Side-chain preferences of a minibinder against serine acetyltransferase

The target was a bacterial serine acetyltransferase sequence: MEAVEMLVRLRLRPGIGRVANAALHVLGVDFPASVRVGPGLALPHGAVGLVVHEDTVIGANVKIYQGVTIGRSDTHLTGARADGGRVVVEDDVVIGAGAVVLFRSGSTTTIGRGAVVGANAVVLRSVPPGEIWAGNPARPTRRTGPSS

The starting design was a 94-residue minibinder: GEEELRREIRAEYRRAKRRGDKRAQVFLEVQLHYLRGDADELEVYAIMAAAFQSDREFSERLRRAYERMRESGESPEEYLRRVLRLYREFKARQ

Here is the predicted structure of the unmutated complex.
């Protein structure tokens, strides 16, 4: 387990959690305590540059590479109009380096179980389970073999 | 004793804060948590190492101090006094 993965777990601890969060920021990782995370989270390359929106839900056995941003697309909205919505990352998802995964206020973007988000992809809509999406904007890639 | 060590760590923390040294602030604050029993030795080491991971020489010295503490069964005070000495040497060279 990499040190950054331990720090993410520690962020929930009374007392030391504040220091663990400060350590994450020093490493260039923004991973709020409010983010719910299932077991088995993998954060390769020390998660450098990872930014996770505070309302994000992450399932089991998810892998998120460095430089990923999970955030809200309509940042110009404020107050009640900016309230609600989140990204849900279901079990067994892989999010490639530098990808941007966005939700709109009041809406949920779900990355379905076992889906793969390609490096530097910009995801603006939910990704169905098992699909591989890439590009900006992200779209399904060609599928030619057995089920993935 | 341990009260004197706490005062030393707090003084270093205040110095780090005055100079805007966020890495040092994290490094020093976690030591106070360890002395209070809020963190175990692996947790305090992991946070201290993360704070200065970009400096290979200092990181290696921290790792060796941690291994010595584990092998020798040093008290929290003994371990952190060694760590604080290493930190002061590190800062004096910058």
């Amino acid at each position: 387990m990499e040190a950054v993965e331990m720090l993410v777990r520690l962020r929930l601890r009374p007392g030391i959690g504040r220091v663990a969060n400060a350590a994450l920021h020093v490493l260039g990782v923004d991973f709020p305590a409010s983010v719910r995370v299932g077991p088995g989270l993998a954060l390769p390359h020390g998660a450098v540059g990872l930014v996770v929106h505070e309302d994000t839900v992450i399932g089991a056995n998810v892998k998120i590479y460095q430089g990923v941003t999970i955030g809200r697309s309509d940042t110009h909205l404020t107050g009640a109009r900016a309230d609600g919505g989140r990204v849900v990352v279901e079990d067994d998802v892989v999010i490639g380096a530098g990808a941007v995964v966005l939700f709109r206020s009041g809406s949920t973007t779900t990355i379905g179980r076992g889906a793969v988000v390609g490096a530097n992809a910009v995801v603006l809509r939910s990704v169905p389970p098992g699909e591989i999406w890439a590009g900006n904007p992200a779209r399904p890639t060609r599928r030619t073999g057995p089920s993935s | 004793g341990e009260e004197e060590l706490r005062r030393e760590i707090r003084a270093e923390y205040r110095r780090a804060k005055r100079r805007g040294d966020k890495r040092a602030q994290v490094f020093l604050e976690v030591q106070l948590h360890y002395l209070r029993g809020d963190a175990d030795e692996l947790e305090v080491y992991a946070i201290m190492a993360a704070a200065f991971q970009s400096d290979r020489e200092f990181s290696e010295r921290l790792r060796r101090a941690y291994e010595r503490m584990r092998e020798s069964g040093e008290s929290p005070e003994e371990y952190l006094r060694r760590v604080l000495r290493l930190y002061r040497e590190f800062k004096a060279r910058q």

The site was a largely helical, hydrophobic surface of the target, running from Ala3 to Leu27 and including the charged Arg13 and Arg18. The binder faced it with its second helix (positions 23 to 33 at the interface), a loop (38 and 39), its third helix (42 to 50) and Gln53 just beyond. All structures, and all judgments of whether binding rose, fell or held, were computed rather than measured. Each design mutated the binder and was compared with the baseline, the best design up to that point.

Relative to the starting baseline, Glu29→Gln + His33→Ser was predicted to disfavor complex formation. Gln29 still lay against target Val19 but lost the salt bridge to target Arg18. The small Ser33 gave up the histidine's contact with target Gly15, and binder Val30 lost target Ile16. Either mutation could have been responsible.

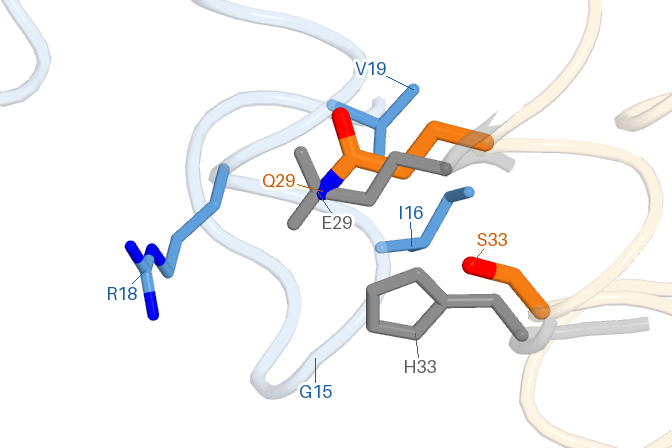
Glu29→Gln + His33→Ser near target Gly15, Ile16, Arg18 and Val19, with old side chains gray, new ones orange and target residues blue. Only one of the repeated predictions is pictured each time, with dashes for its possible hydrogen bonds; only those that persist from model to model count as bonds in the text.

Modeled next was Val26→Ile + Leu42→Glu, which appeared to enhance binding. On the second helix, the longer Ile26 kept target Ala22 and Ala23 and also reached target Val26, plausibly covering this hydrophobic patch better. Glu42 met target Met6 as leucine had, while binder Arg23 lost a hydrogen bond to the backbone of target Val26. This design became the baseline.

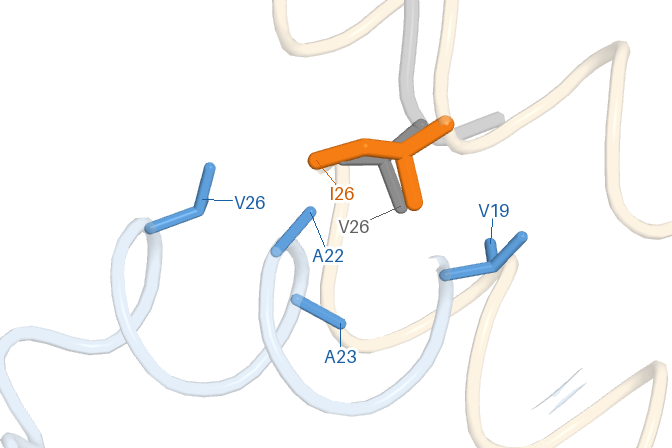
Val26→Ile beside target Val19, Ala22, Ala23 and Val26.

Arg23→Lys + Glu43→Lys weakened predicted binding. Lys23 preserved the contact with target Val26. On the third helix, Glu43 had touched target Met6 and Leu10 and formed a salt bridge with target Arg13. Lys43 kept only Leu10 and brought a positive charge close to that arginine, a likely source of repulsion.

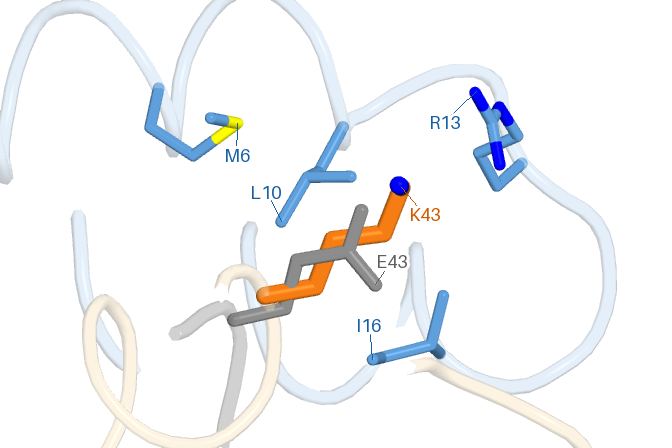
Glu43→Lys with target Met6, Leu10, Arg13 and Ile16.

With Arg23→Glu + Ile26→Trp, the binder was expected to bind far more weakly than the baseline. Glu23 still touched target Val26, but Trp26 lost that residue and target Ala22, resting on target Val19 and Ala23. The indole may have been too bulky, although the charge reversal at 23 could also have contributed.

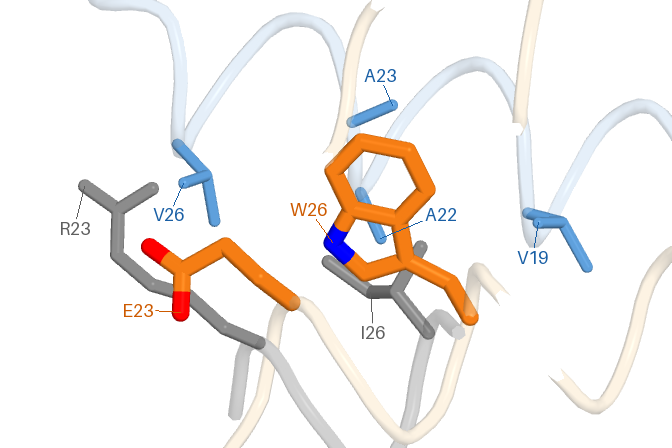
Arg23→Glu + Ile26→Trp facing target Val19, Ala22, Ala23 and Val26.

For the reversion Glu42→Leu, the computed verdict was steady binding. Both side chains lay against target Met6, and binder Arg23 regained its hydrogen bond without evident benefit. Since this design differed from the start only by Ile26, the earlier gain could be attributed to the isoleucine. The baseline kept Glu42.

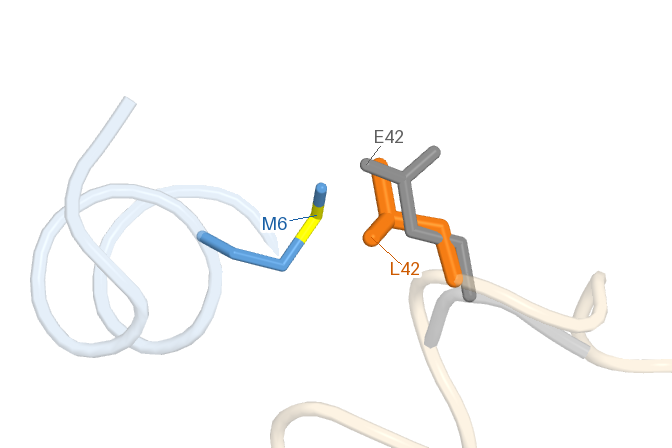
Glu42→Leu next to target Met6.

In terms of predicted binding, Glu29→Lys was neither a gain nor a loss. Lysine kept the contact with target Val19 and gave up the salt bridge to target Arg18. That bridge apparently contributed little, which cast suspicion on Ser33 in the first design.

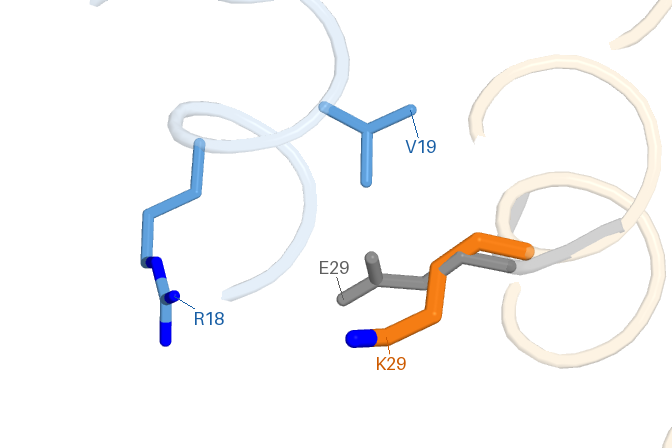
Glu29→Lys with target Arg18 and Val19.

Against the baseline, Glu42→His + Glu43→Tyr seemed to disfavor modeled complex formation strongly. The binder could not be placed reliably, so its new contacts were unknown. Aromatic rings had replaced both glutamates beside target Met6, removing the charge that paired with target Arg13.

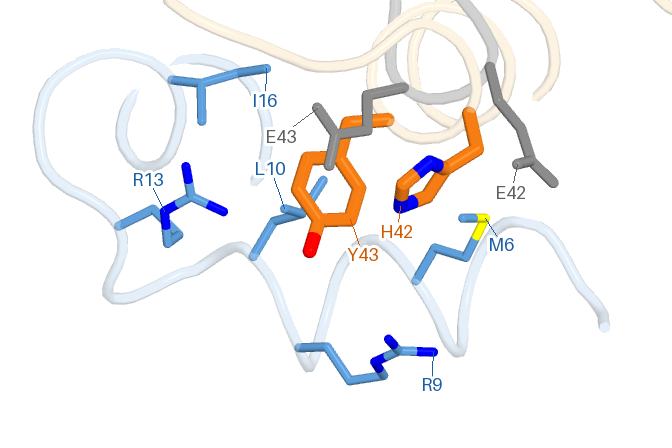
Glu42→His + Glu43→Tyr near target Met6, Arg9, Leu10, Arg13 and Ile16.

When Glu43→Asp was modeled, it appeared to impair binding. Aspartate kept target Arg13 and Leu10 and even added a salt bridge to target Arg9. However, the shorter side chain lost target Met6, and binder Val30 and Ile47 both lost target Ile16. Negative charge alone seemed insufficient without glutamate's reach.

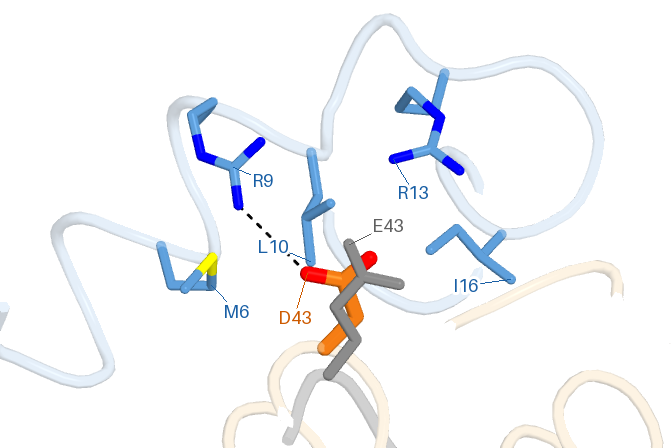
Glu43→Asp among target Met6, Arg9, Leu10, Arg13 and Ile16.

Glu43→Lys on its own lowered predicted binding. Lysine retained target Leu10 but lost target Met6 and the salt bridge, and the backbone hydrogen bond from binder Asp38 to target Arg13 disappeared. This mutation thus needed no accompanying change at 23 to do harm.

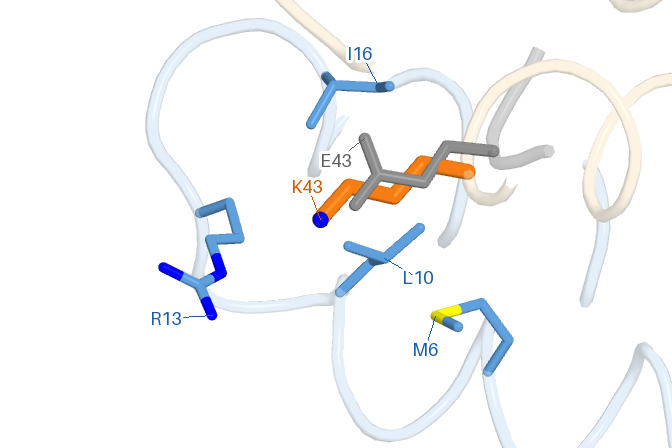
Glu43→Lys alone, with target Met6, Leu10, Arg13 and Ile16.

A binder carrying Ile26→Leu + Glu43→Lys was predicted to bind far more weakly, and yielded no trustworthy structure of the complex. The drop exceeded that of Lys43 alone, suggesting that leucine, branched farther from the backbone, fitted target Ala22, Ala23 and Val26 less well than isoleucine, at least in this combination.

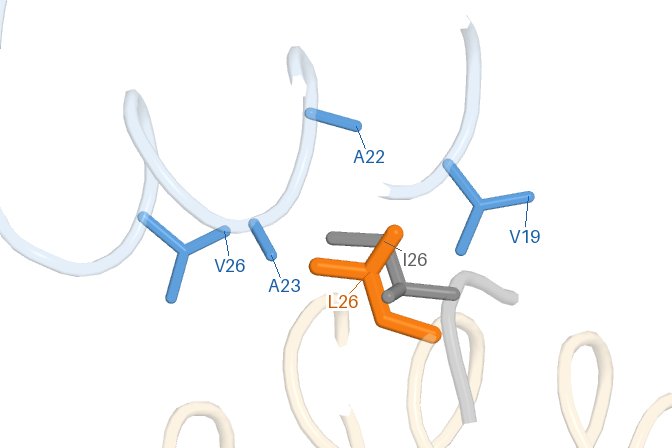
Ile26→Leu beside target Val19, Ala22, Ala23 and Val26.

The verdict on Arg23→Gln + Glu43→Gln was that computed binding worsened. Gln23 still met target Val26, and Gln43 preserved the contacts with target Met6 and Leu10, but the salt bridge to target Arg13 was gone. This was consistent with a need for charge as well as length at 43, though Gln23 was not tested separately.

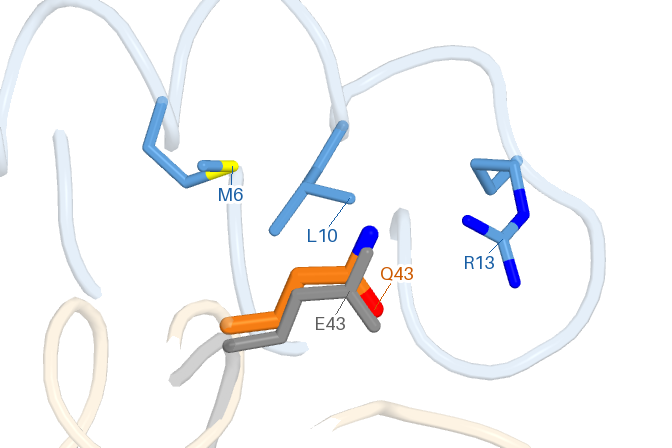
Glu43→Gln with target Met6, Leu10 and Arg13.

For predicted binding, Ile26→Phe + Ala39→Val was a step backward. In the loop, Val39 settled against target Ile16, which alanine had only grazed in the baseline, but Phe26 lost target Ala22. Binder Ile47 also lost target Ala20, and binder Ala50 and Gln53 lost target Leu27, as though one of the larger side chains had displaced the third helix.

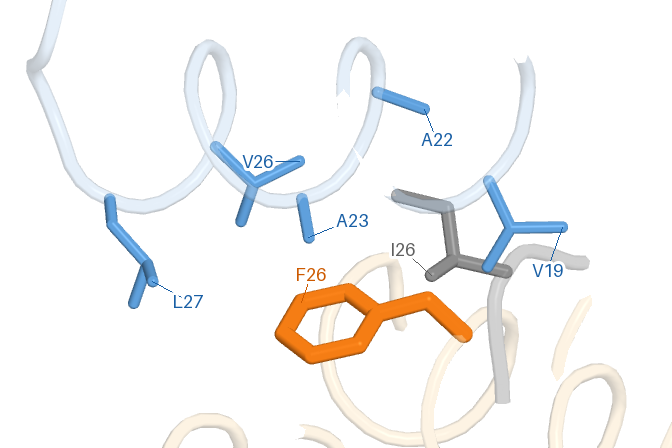
Ile26→Phe near target Val19, Ala22, Ala23, Val26 and Leu27.

Compared with the baseline, Ala46→Val seemed to favor complex formation in the model. From the third helix, alanine had reached only target Met6, whereas valine also engaged target Ala3 and Leu7. Binder Ile26 gained target Val19, while binder Ile47 lost target Leu10. The added methyl groups probably filled spare hydrophobic space, and this design became the baseline.

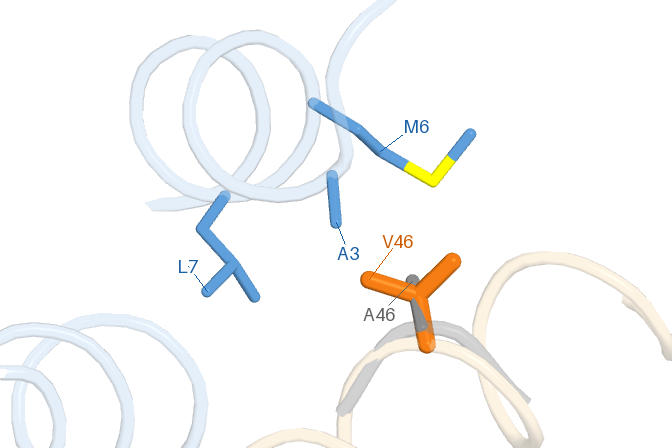
Ala46→Val against target Ala3, Met6 and Leu7.

Val30→Lys + Glu43→Lys was then modeled and appeared to impair binding severely, leaving no dependable placement of the binder. Binder Val30 had only brushed target Val19. A charge beside that nonpolar residue may have compounded the removal of the partner for target Arg13.

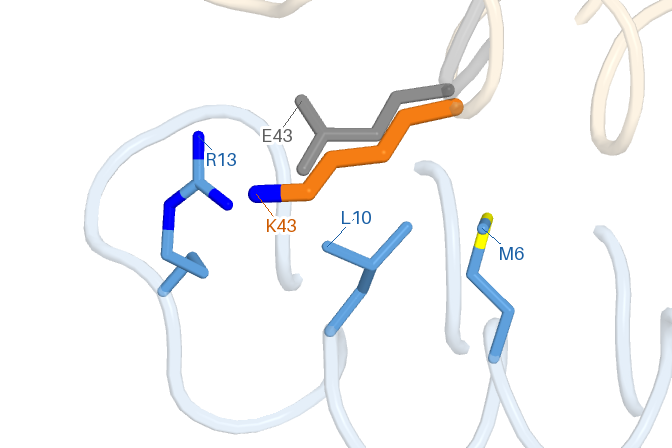
Glu43→Lys laid onto the baseline's pose, with target Met6, Leu10 and Arg13.

Asp38→Ile + Val46→Ile reduced predicted binding. Ile38 kept the hydrogen bond to target Arg13, which used the backbone, and added target Gly15. Ile46 touched the same target residues as valine. Elsewhere, binder Ile26 lost target Val19, binder His33 lost target Gly15, and binder Ile47 shifted from target Ala20 to Val19. The added bulk may have disturbed the fit, but neither mutation was isolated.

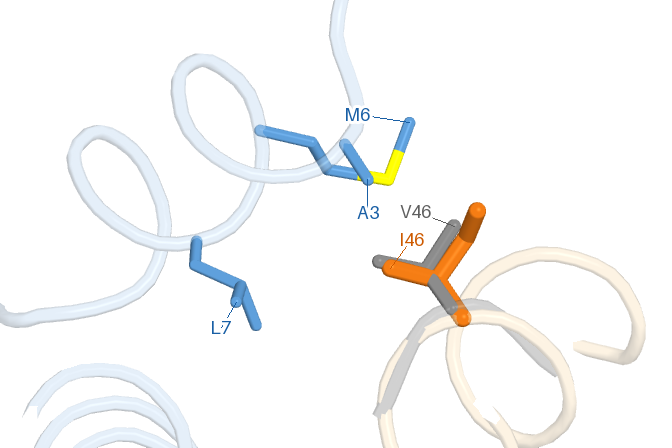
Val46→Ile with target Ala3, Met6 and Leu7.

The design with Ile47→Val + Ala50→Glu was expected to bind more weakly than the baseline. The shorter Val47 lost target Ala20 and made only glancing contacts. Glu50 kept target Leu27 and added target Ala3 and Leu7, but placed a carboxylate among nonpolar side chains. Poorer filling and the cost of burying a charge were both plausible causes.

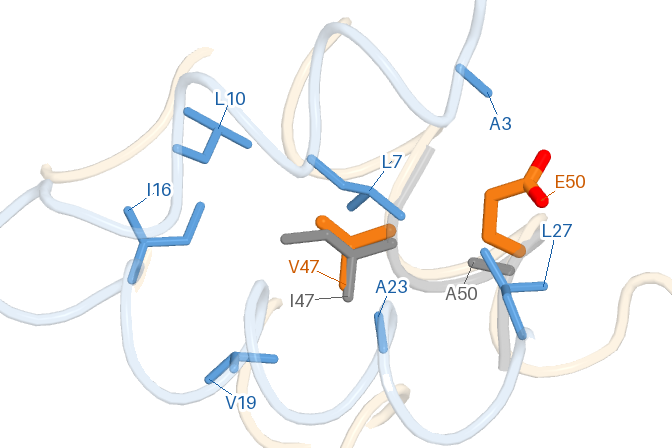
Ile47→Val + Ala50→Glu near target Ala3, Leu7, Leu10, Val19 and Leu27.

For Glu29→Met, the prediction was steady binding, and the baseline stood. Like lysine, methionine rested on target Val19 without bridging to target Arg18. A long side chain apparently sufficed here, whatever its charge.

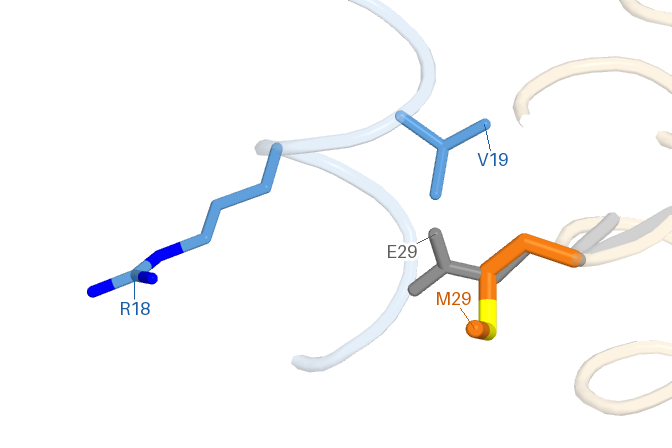
Glu29→Met with target Arg18 and Val19.

In terms of computed binding, Val46→Trp was a setback. Tryptophan touched target Ala3 and Met6 but lost target Leu7, suggesting that its broad ring could not enter the space that valine filled.

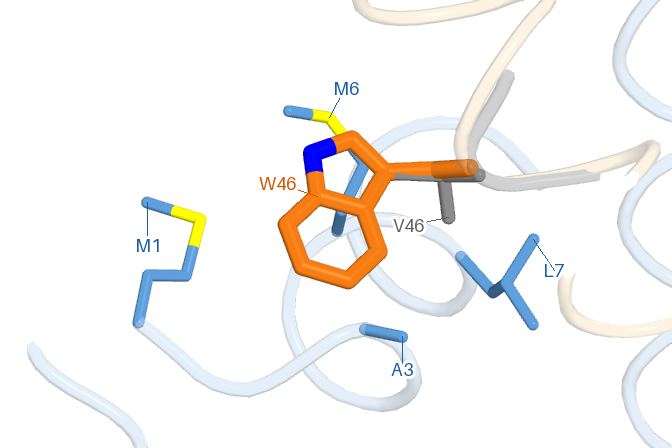
Val46→Trp beside target Met1, Ala3, Met6 and Leu7.

The best design overall carried Val26→Ile + Leu42→Glu + Ala46→Val. It was predicted to bind far better than the start, with a confidently modeled interface.

Its sequence was: GEEELRREIRAEYRRAKRRGDKRAQIFLEVQLHYLRGDADEEEVYVIMAAAFQSDREFSERLRRAYERMRESGESPEEYLRRVLRLYREFKARQ

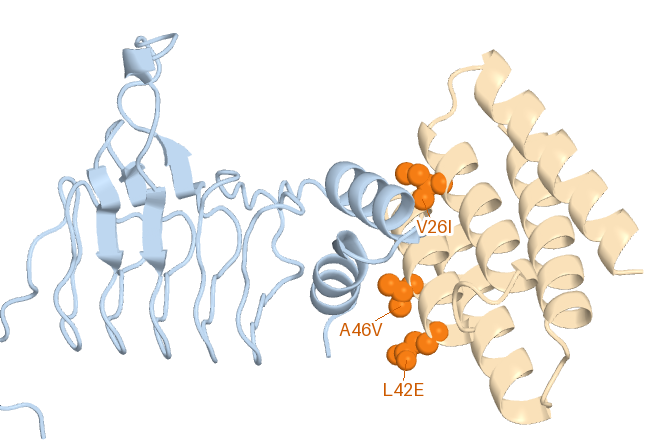
The whole final complex, with the target pale blue, the binder pale orange and side chains that differ from the start as orange spheres.

For this target, the predictions favored modest, branched hydrophobic side chains at two binder positions: isoleucine at 26, against target Val19, Ala22, Ala23 and Val26, and valine at 46, against target Ala3, Met6 and Leu7. They also favored glutamate at 43, which combined contact with target Leu10 and a salt bridge to target Arg13. Binder position 29 tolerated lysine or methionine, and 42 accepted leucine or glutamate. Evidence from paired mutations, which was less certain, supported retaining binder His33, Ile47 and Ala50. The predictions argued against a shorter or positive side chain at 43 and tryptophan at 46 and, more tentatively, against aromatic rings or leucine at 26 and charges at 30 or 50.